Student: The target is a DUF2132 domain-containing protein from Pseudomonadota: MNQTSKDPLHGKKLADILDELLDYYGGFDGLSREVDIRCFCIDPSVKSSLKFLRTTPWAREKVESLYLYVLRQKAKAAKQAALESENE

The starting nanobody is: QVQLVESGGGPVEAGGSLRLSCAASGRTGSIFNLAWFRQAPGKEREFLSVLRLVVPGTSIADSVKGRFTMSRDPAKITVYLQMNGLKPEDTAVYYCAAATRFIPGGGYRPSDYDDWGQGTQVTVSS

The predicted pose of the binder on its target:
Amino acid sequence: MNQTSKDPLHGKKLADILDELLDYYGGFDGLSREVDIRCFCIDPSVKSSLKFLRTTPWAREKVESLYLYVLRQKAKAAKQAALESENE
Amino acid sequence: QVQLVESGGGPVEAGGSLRLSCAASGRTGSIFNLAWFRQAPGKEREFLSVLRLVVPGTSIADSVKGRFTMSRDPAKITVYLQMNGLKPEDTAVYYCAAATRFIPGGGYRPSDYDDWGQGTQVTVSS
Repeated sequence: MNQTSKDPLHGKKLADILDELLDYYGGFDGLSREVDIRCFCIDPSVKSSLKFLRTTPWAREKVESLYLYVLRQKAKAAKQAALESENE
Repeated sequence: QVQLVESGGGPVEAGGSLRLSCAASGRTGSIFNLAWFRQAPGKEREFLSVLRLVVPGTSIADSVKGRFTMSRDPAKITVYLQMNGLKPEDTAVYYCAAATRFIPGGGYRPSDYDDWGQGTQVTVSS
């Protein structure tokens, strides 16, 4: 079930999502701590991970959900930083 | 989709301890949260603890903090509830529950959970 009336992932490729998550969490070591997907723990690579995610709907859903969470965290951090700048 | 089986309940004297287990099977890869709830007769289900598997973390209800501890078997999707210092008011059916969708900032309500075990009875005598 789509959890929003708009698709916040419209036009976003799975490979780009994975790259952004790897950047945010500092590689597969960090990413695997944030989401319990075995292919991020055992011999991880971008190629193998994308292959698994494209063929495994529950895993893709976990990765997409984590990505939306990260977007929200980035937005919260930017808003807080802006508010603190105004108060200084 | 996900089957959950609780075990480890039973009678115990006040001040005693029990460890409950919840074994998950089926589509366990789909699990985002595993939680413990309890329900005393005539009462609504009460949140006890949650383990999050995406953005990992554990939360425990204030009413049992310091007495109950949630943990997991690192090799499989099995979670435990260690219950110490048991009181007669802890008498209830204890349920394991699984959510198969992301619940940011949540996981505290029974309506957050899709799959439930059959429960295990804990009876604390005084």

Tutor: Every structure and binding effect here is computed, not measured.

Student: With each chain numbered sequentially, which is predicted to bind more tightly, the starting nanobody or its Leu53Tyr+Pro56Gly variant?

Tutor: The starting one, by far. In its CDR2, Leu53 grazes target Glu34, Val35 and Asp36, while Pro56 rests against Arg33 and Glu34. The variant has no reliable pose. Glycine may loosen the loop, but either mutation could be responsible.

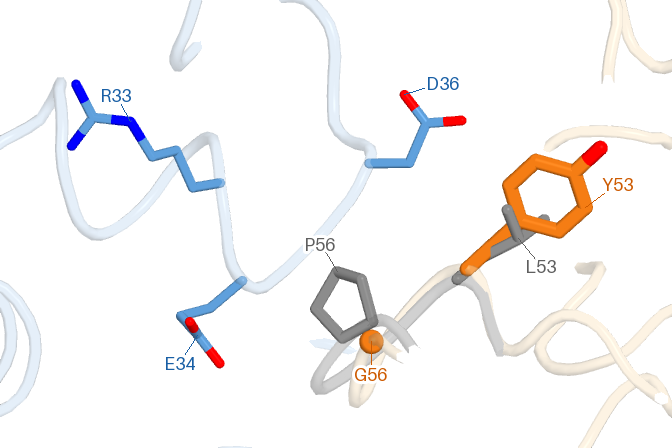
Leu53Tyr+Pro56Gly is overlaid on the earlier pose, with old side chains gray, new ones orange, and target Arg33, Glu34 and Asp36 blue. Here and below, any dashes link polar atoms that lie close in one sampled model; the description keeps to bonds found in a majority of the models.

Student: What is the net effect of Gly29Met+Ser30Leu?

Tutor: A large predicted loss in binding. In CDR1, Gly29 makes a backbone hydrogen bond to target Lys62, and Ser30 brushes Trp58 and Lys62. Two larger, hydrophobic side chains leave the nanobody's placement uncertain, and their effects can't be separated.

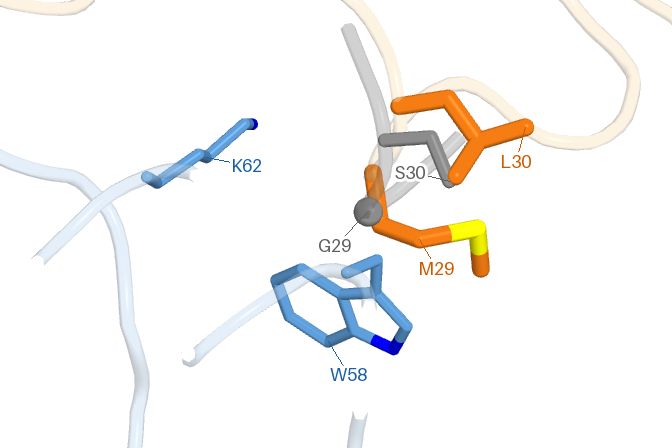
Gly29Met+Ser30Leu is shown beside target Trp58 and Lys62.

Student: Could Val54Thr boost binding?

Tutor: No, predicted binding drops sharply, with no dependable pose. Val54 in CDR2 sits against target Lys62 and Leu66. Threonine is similar in size but trades a methyl for a hydroxyl, which suggests this spot needs a nonpolar group.

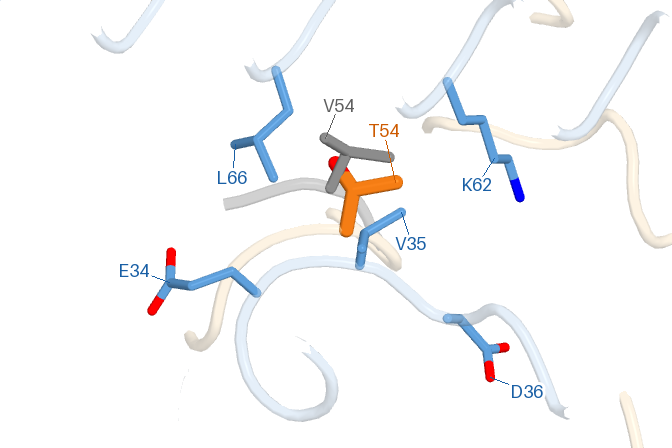
Val54Thr is overlaid on the earlier pose among target Glu34, Val35, Asp36, Lys62 and Leu66.

Student: Does Phe102Tyr help, hurt or make no difference?

Tutor: It hurts predicted binding. Phe102 in CDR3 lies against target Ser65. The added hydroxyl may be hard to accommodate, though the variant's pose is too uncertain to show why.

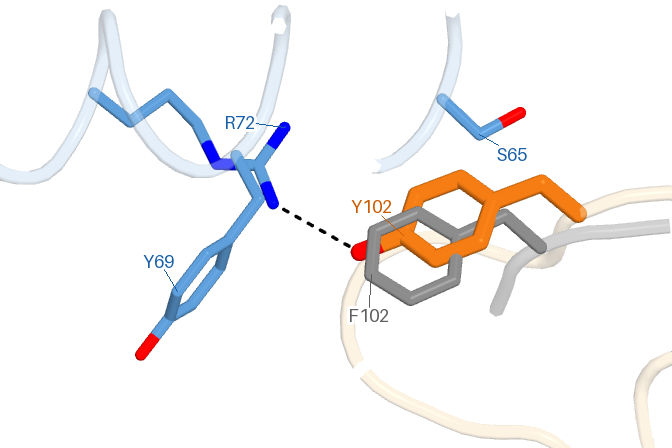
Phe102Tyr is shown with target Ser65, Tyr69 and Arg72.

Student: What happens if we go with Arg27Tyr?

Tutor: Modelled binding gets much weaker, and no convincing pose emerges. Arg27 in CDR1 only skims target Trp58, so its contacts don't explain the loss.

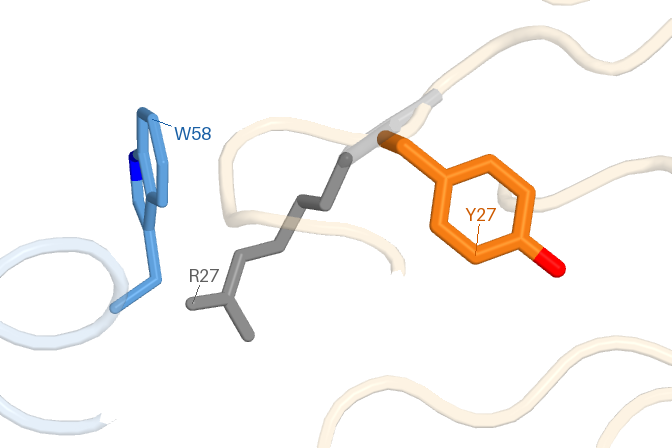
Arg27Tyr is overlaid on the earlier pose near target Trp58.

Student: Which binds more tightly, Gly29Tyr+Leu53Ile or the working design?

Tutor: The working design, still the original, is predicted to be far ahead. It has Gly29 bonded through the backbone to target Lys62 and Leu53 lightly touching Glu34 through Asp36. The variant can't be placed reliably, and either loop could be the cause.

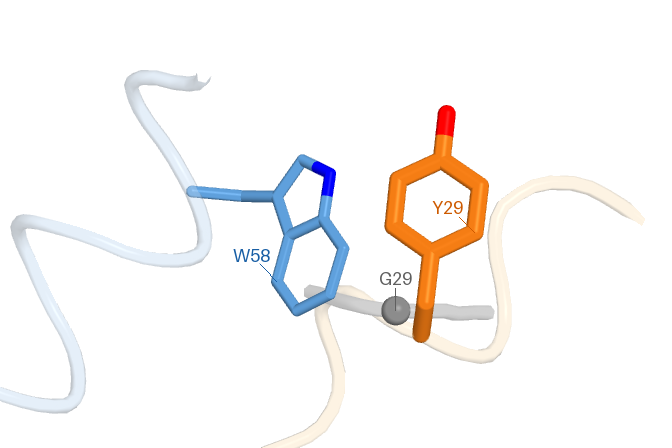
Gly29Tyr is shown beside target Trp58.

Student: What is the net effect of Pro56Ala+Phe102Asn?

Tutor: A large loss in computed binding, with no trustworthy pose. The nanobody gives up two rings, the proline against target Arg33 and Glu34 and the phenyl against Ser65. Lost packing at either site might account for it.

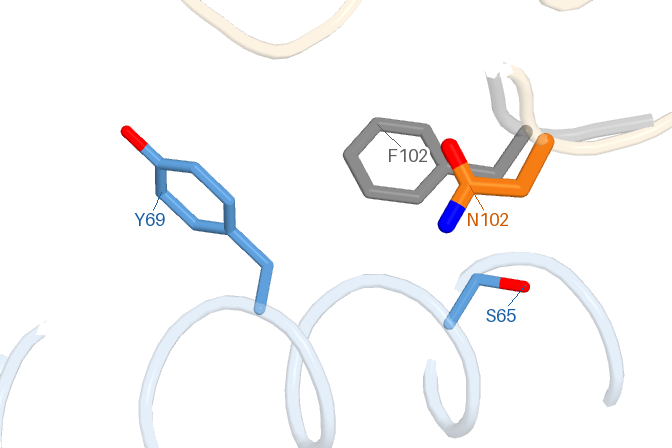
Phe102Asn is overlaid on the earlier pose beside target Ser65 and Tyr69.

Student: Could Gly29Gln strengthen binding?

Tutor: Yes, it is predicted to. The backbone hydrogen bond to target Lys62 remains, while the new side chain lies against Trp58 and hydrogen-bonds to it. Engaging a ring that glycine had no side chain to reach probably explains the gain. This becomes the working design.

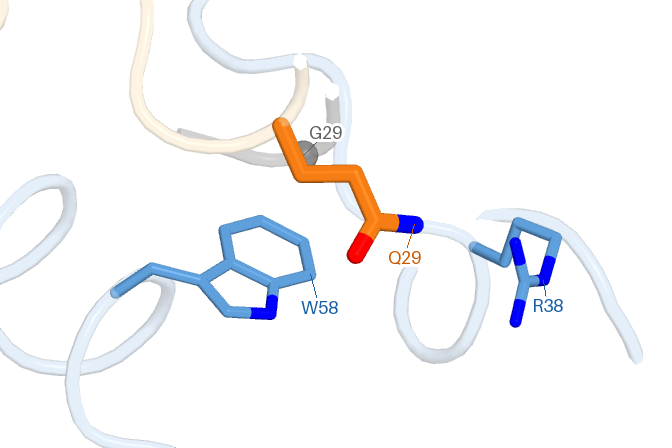
Gly29Gln is shown with target Arg38 and Trp58.

Student: How would you rate Gln29Tyr+Phe32Tyr?

Tutor: It hurts, in the prediction. Tyr29 keeps the packing on target Trp58 and the backbone bond to Lys62, but loses the hydrogen bond to Trp58. Also in CDR1, Phe32 meets target Glu61, Lys62 and Ser65, whereas Tyr32 meets only Lys62. Either loss could matter.

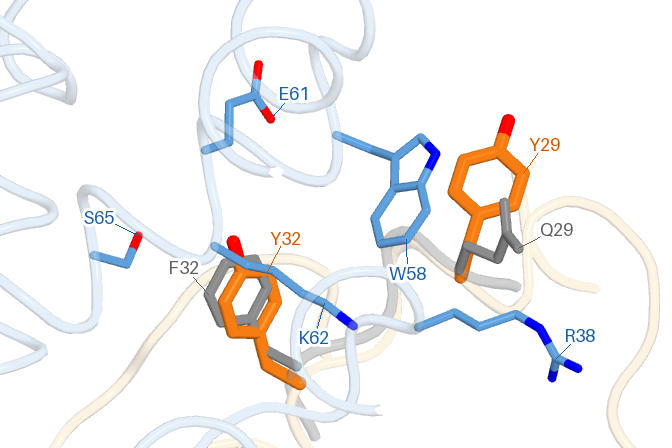
Gln29Tyr+Phe32Tyr is shown with target Arg38, Trp58, Glu61, Lys62 and Ser65.

Student: What happens with Gln29Asn?

Tutor: Predicted binding improves, so Asn29 is carried forward. It retains the packing on target Trp58 and the backbone bond to Lys62. The hydrogen bond to Trp58 disappears, so it seems dispensable. The shorter amide may fit more comfortably, but the contacts alone don't explain the gain.

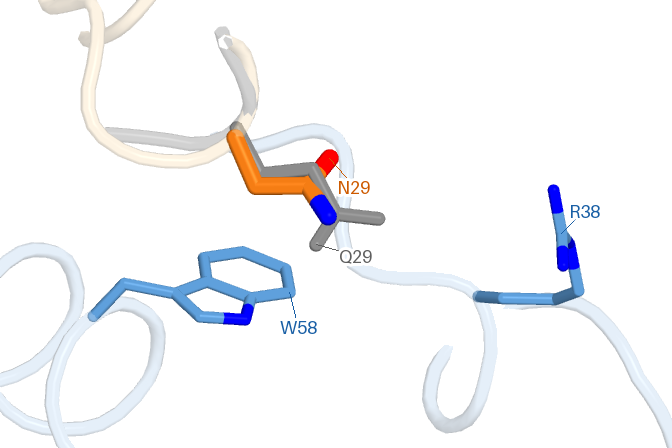
Gln29Asn is shown with target Arg38 and Trp58.

Student: Compare Asn29Gly+Val55Phe with the working design: which binds better?

Tutor: The working design, by a wide predicted margin. The variant has no credible pose. Glycine removes the side chain lying on target Trp58. In CDR2, Val55 makes a backbone-to-backbone hydrogen bond with target Glu34 and leans on Tyr69, and phenylalanine may be too bulky there. Both could contribute.

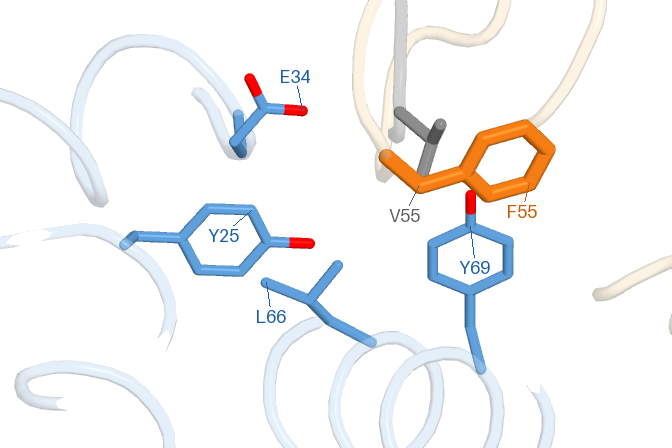
Val55Phe is shown among target Tyr25, Glu34, Leu66 and Tyr69.

Student: What is the net effect of Val55Leu?

Tutor: A loss in predicted binding. Leucine keeps the backbone bond to target Glu34 and the contact with Tyr69, and adds packing on Glu34 and Leu66. The nanobody's framework Arg72 also regains a salt bridge to target Asp36 that the starting design had. These added contacts don't explain the decline; perhaps beta-branched valine better supports the backbone's shape.

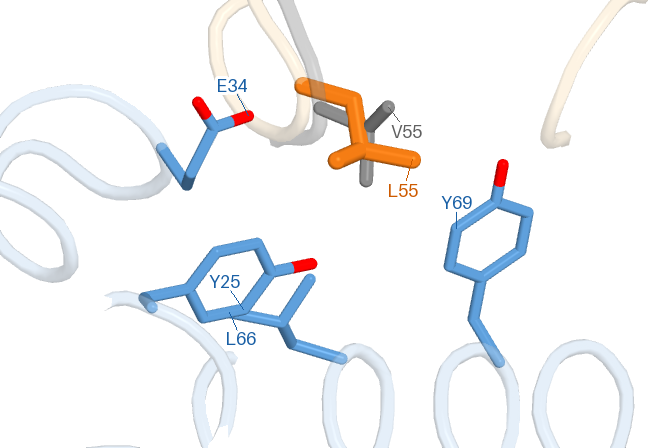
Val55Leu is shown among target Tyr25, Glu34, Leu66 and Tyr69.

Student: Could Leu53Phe+Pro56Gln boost binding?

Tutor: Yes, the prediction is a gain, and both join the working design. Where Leu53 made only glancing contact, Phe53 rests on target Asp36, and their backbones hydrogen-bond. Pro56 by now packs only against target Glu34. Gln56 lies along Arg33 through Asp36, hydrogen-bonds to the backbone of Ser32 and Arg33, and pairs backbones with Glu34. The salt bridge from nanobody Arg72 to target Asp36 returns too.

Unlike proline, glutamine has a backbone NH and a side-chain amide, which plausibly suit exposed target backbone. Still, neither mutation can be credited alone.

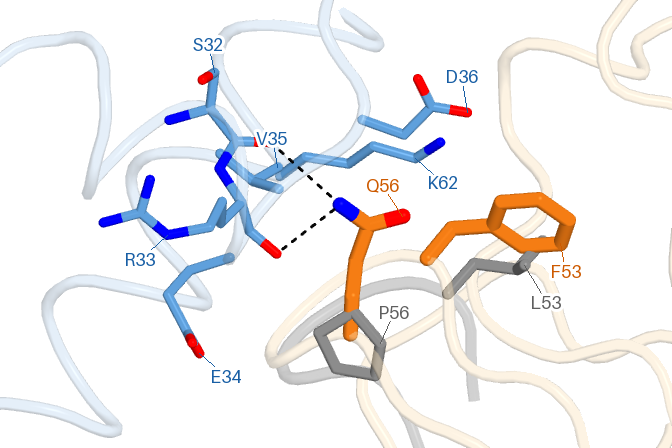
Leu53Phe+Pro56Gln is shown with target Ser32 through Asp36 and Lys62.

Student: Is Asn29Tyr helpful, harmful or neutral?

Tutor: Harmful to modelled binding. Both residues touch target Trp58 and keep the backbone bond to Lys62, but nanobody Gln56 loses its packing on target Arg33. The larger ring may shift how the nanobody sits.

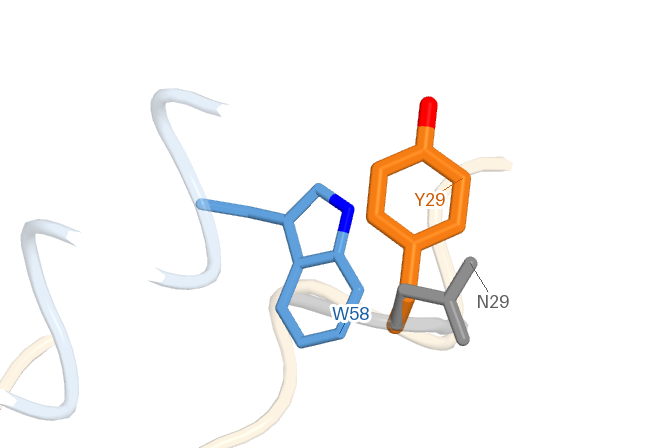
Asn29Tyr is shown beside target Trp58.

Student: What happens to binding with Ser30Pro?

Tutor: It is predicted to weaken greatly, leaving no reliable pose. Ser30 hardly contacts target Trp58 and Lys62, but its neighbors Asn29 and Ile31 both make backbone hydrogen bonds to Lys62. Proline may distort the stretch that presents them.

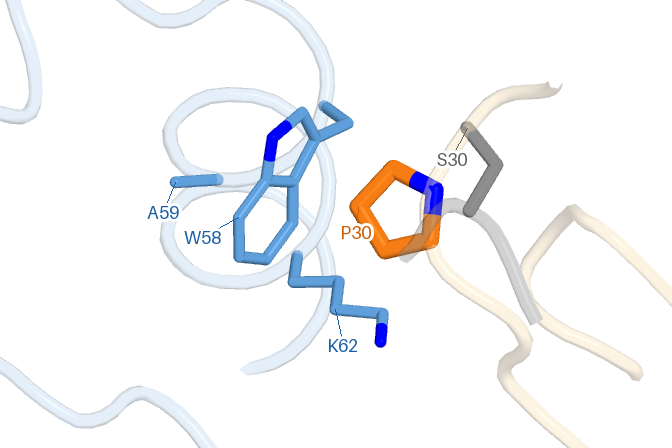
Ser30Pro is overlaid on the earlier pose near target Trp58, Ala59 and Lys62.

Student: Which binds more tightly, Val54Ile+Gln56Arg or the working design?

Tutor: The predictions strongly favor the working design. Ile54 still touches target Lys62, but exchanges Leu66 for Val35 and Ser65. Arg56 preserves glutamine's hydrogen bonds, trades packing on target Val35 for a bond to its backbone, and adds a salt bridge to Asp36. Losing Leu66 may be costly, or Arg56 may compete with nanobody Arg72 for Asp36; this pair can't tell us which.

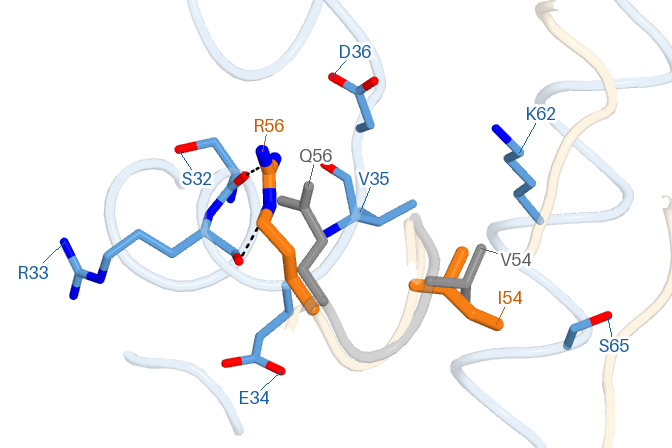
Val54Ile+Gln56Arg is shown with target Ser32 through Asp36, Lys62 and Ser65.

Student: Which design is best overall?

Tutor: Gly29Asn+Leu53Phe+Pro56Gln, predicted to bind far better than the start: QVQLVESGGGPVEAGGSLRLSCAASGRTNSIFNLAWFRQAPGKEREFLSVLRFVVQGTSIADSVKGRFTMSRDPAKITVYLQMNGLKPEDTAVYYCAAATRFIPGGGYRPSDYDDWGQGTQVTVSS

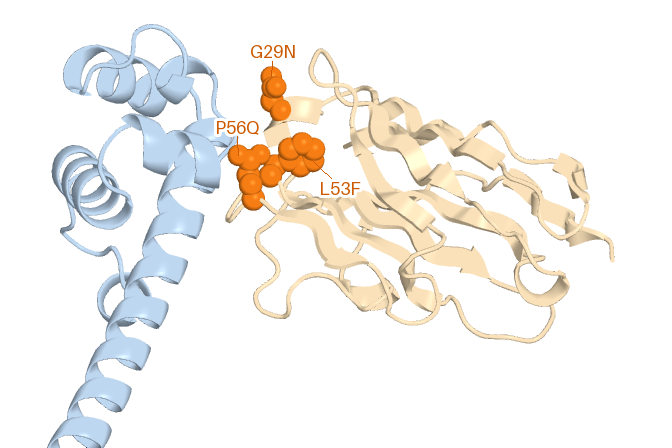
The final complex shows the target in pale blue and the nanobody in pale orange, with side chains that differ from the start as orange spheres.

Student: So what does this target want from a binder?

Tutor: In CDR1, the predictions favor an amide at position 29, preferably asparagine, against target Trp58, with backbone bonds from positions 29 and 31 to target Lys62. They also favor keeping phenylalanine at nanobody positions 32 and 102, which together cover target helix residues Glu61, Lys62, Ser65 and Tyr69.

In CDR2, they favor compact, nonpolar valines at 54 and 55, against target Leu66 and Tyr69 respectively. On either side, the pairing of aromatic Phe53 and polar Gln56 hydrogen-bonds to the target backbone between Ser32 and Asp36, while framework Arg72 supplies a salt bridge to Asp36.

They argue against threonine at 54, leucine at 55, proline at 30, and tyrosine at 27, 29 or 102. The other unfavorable mutations appear only in pairs, so their individual effects remain open. Extra contacts don't guarantee better predicted binding, and a residue with little contact isn't necessarily free to change.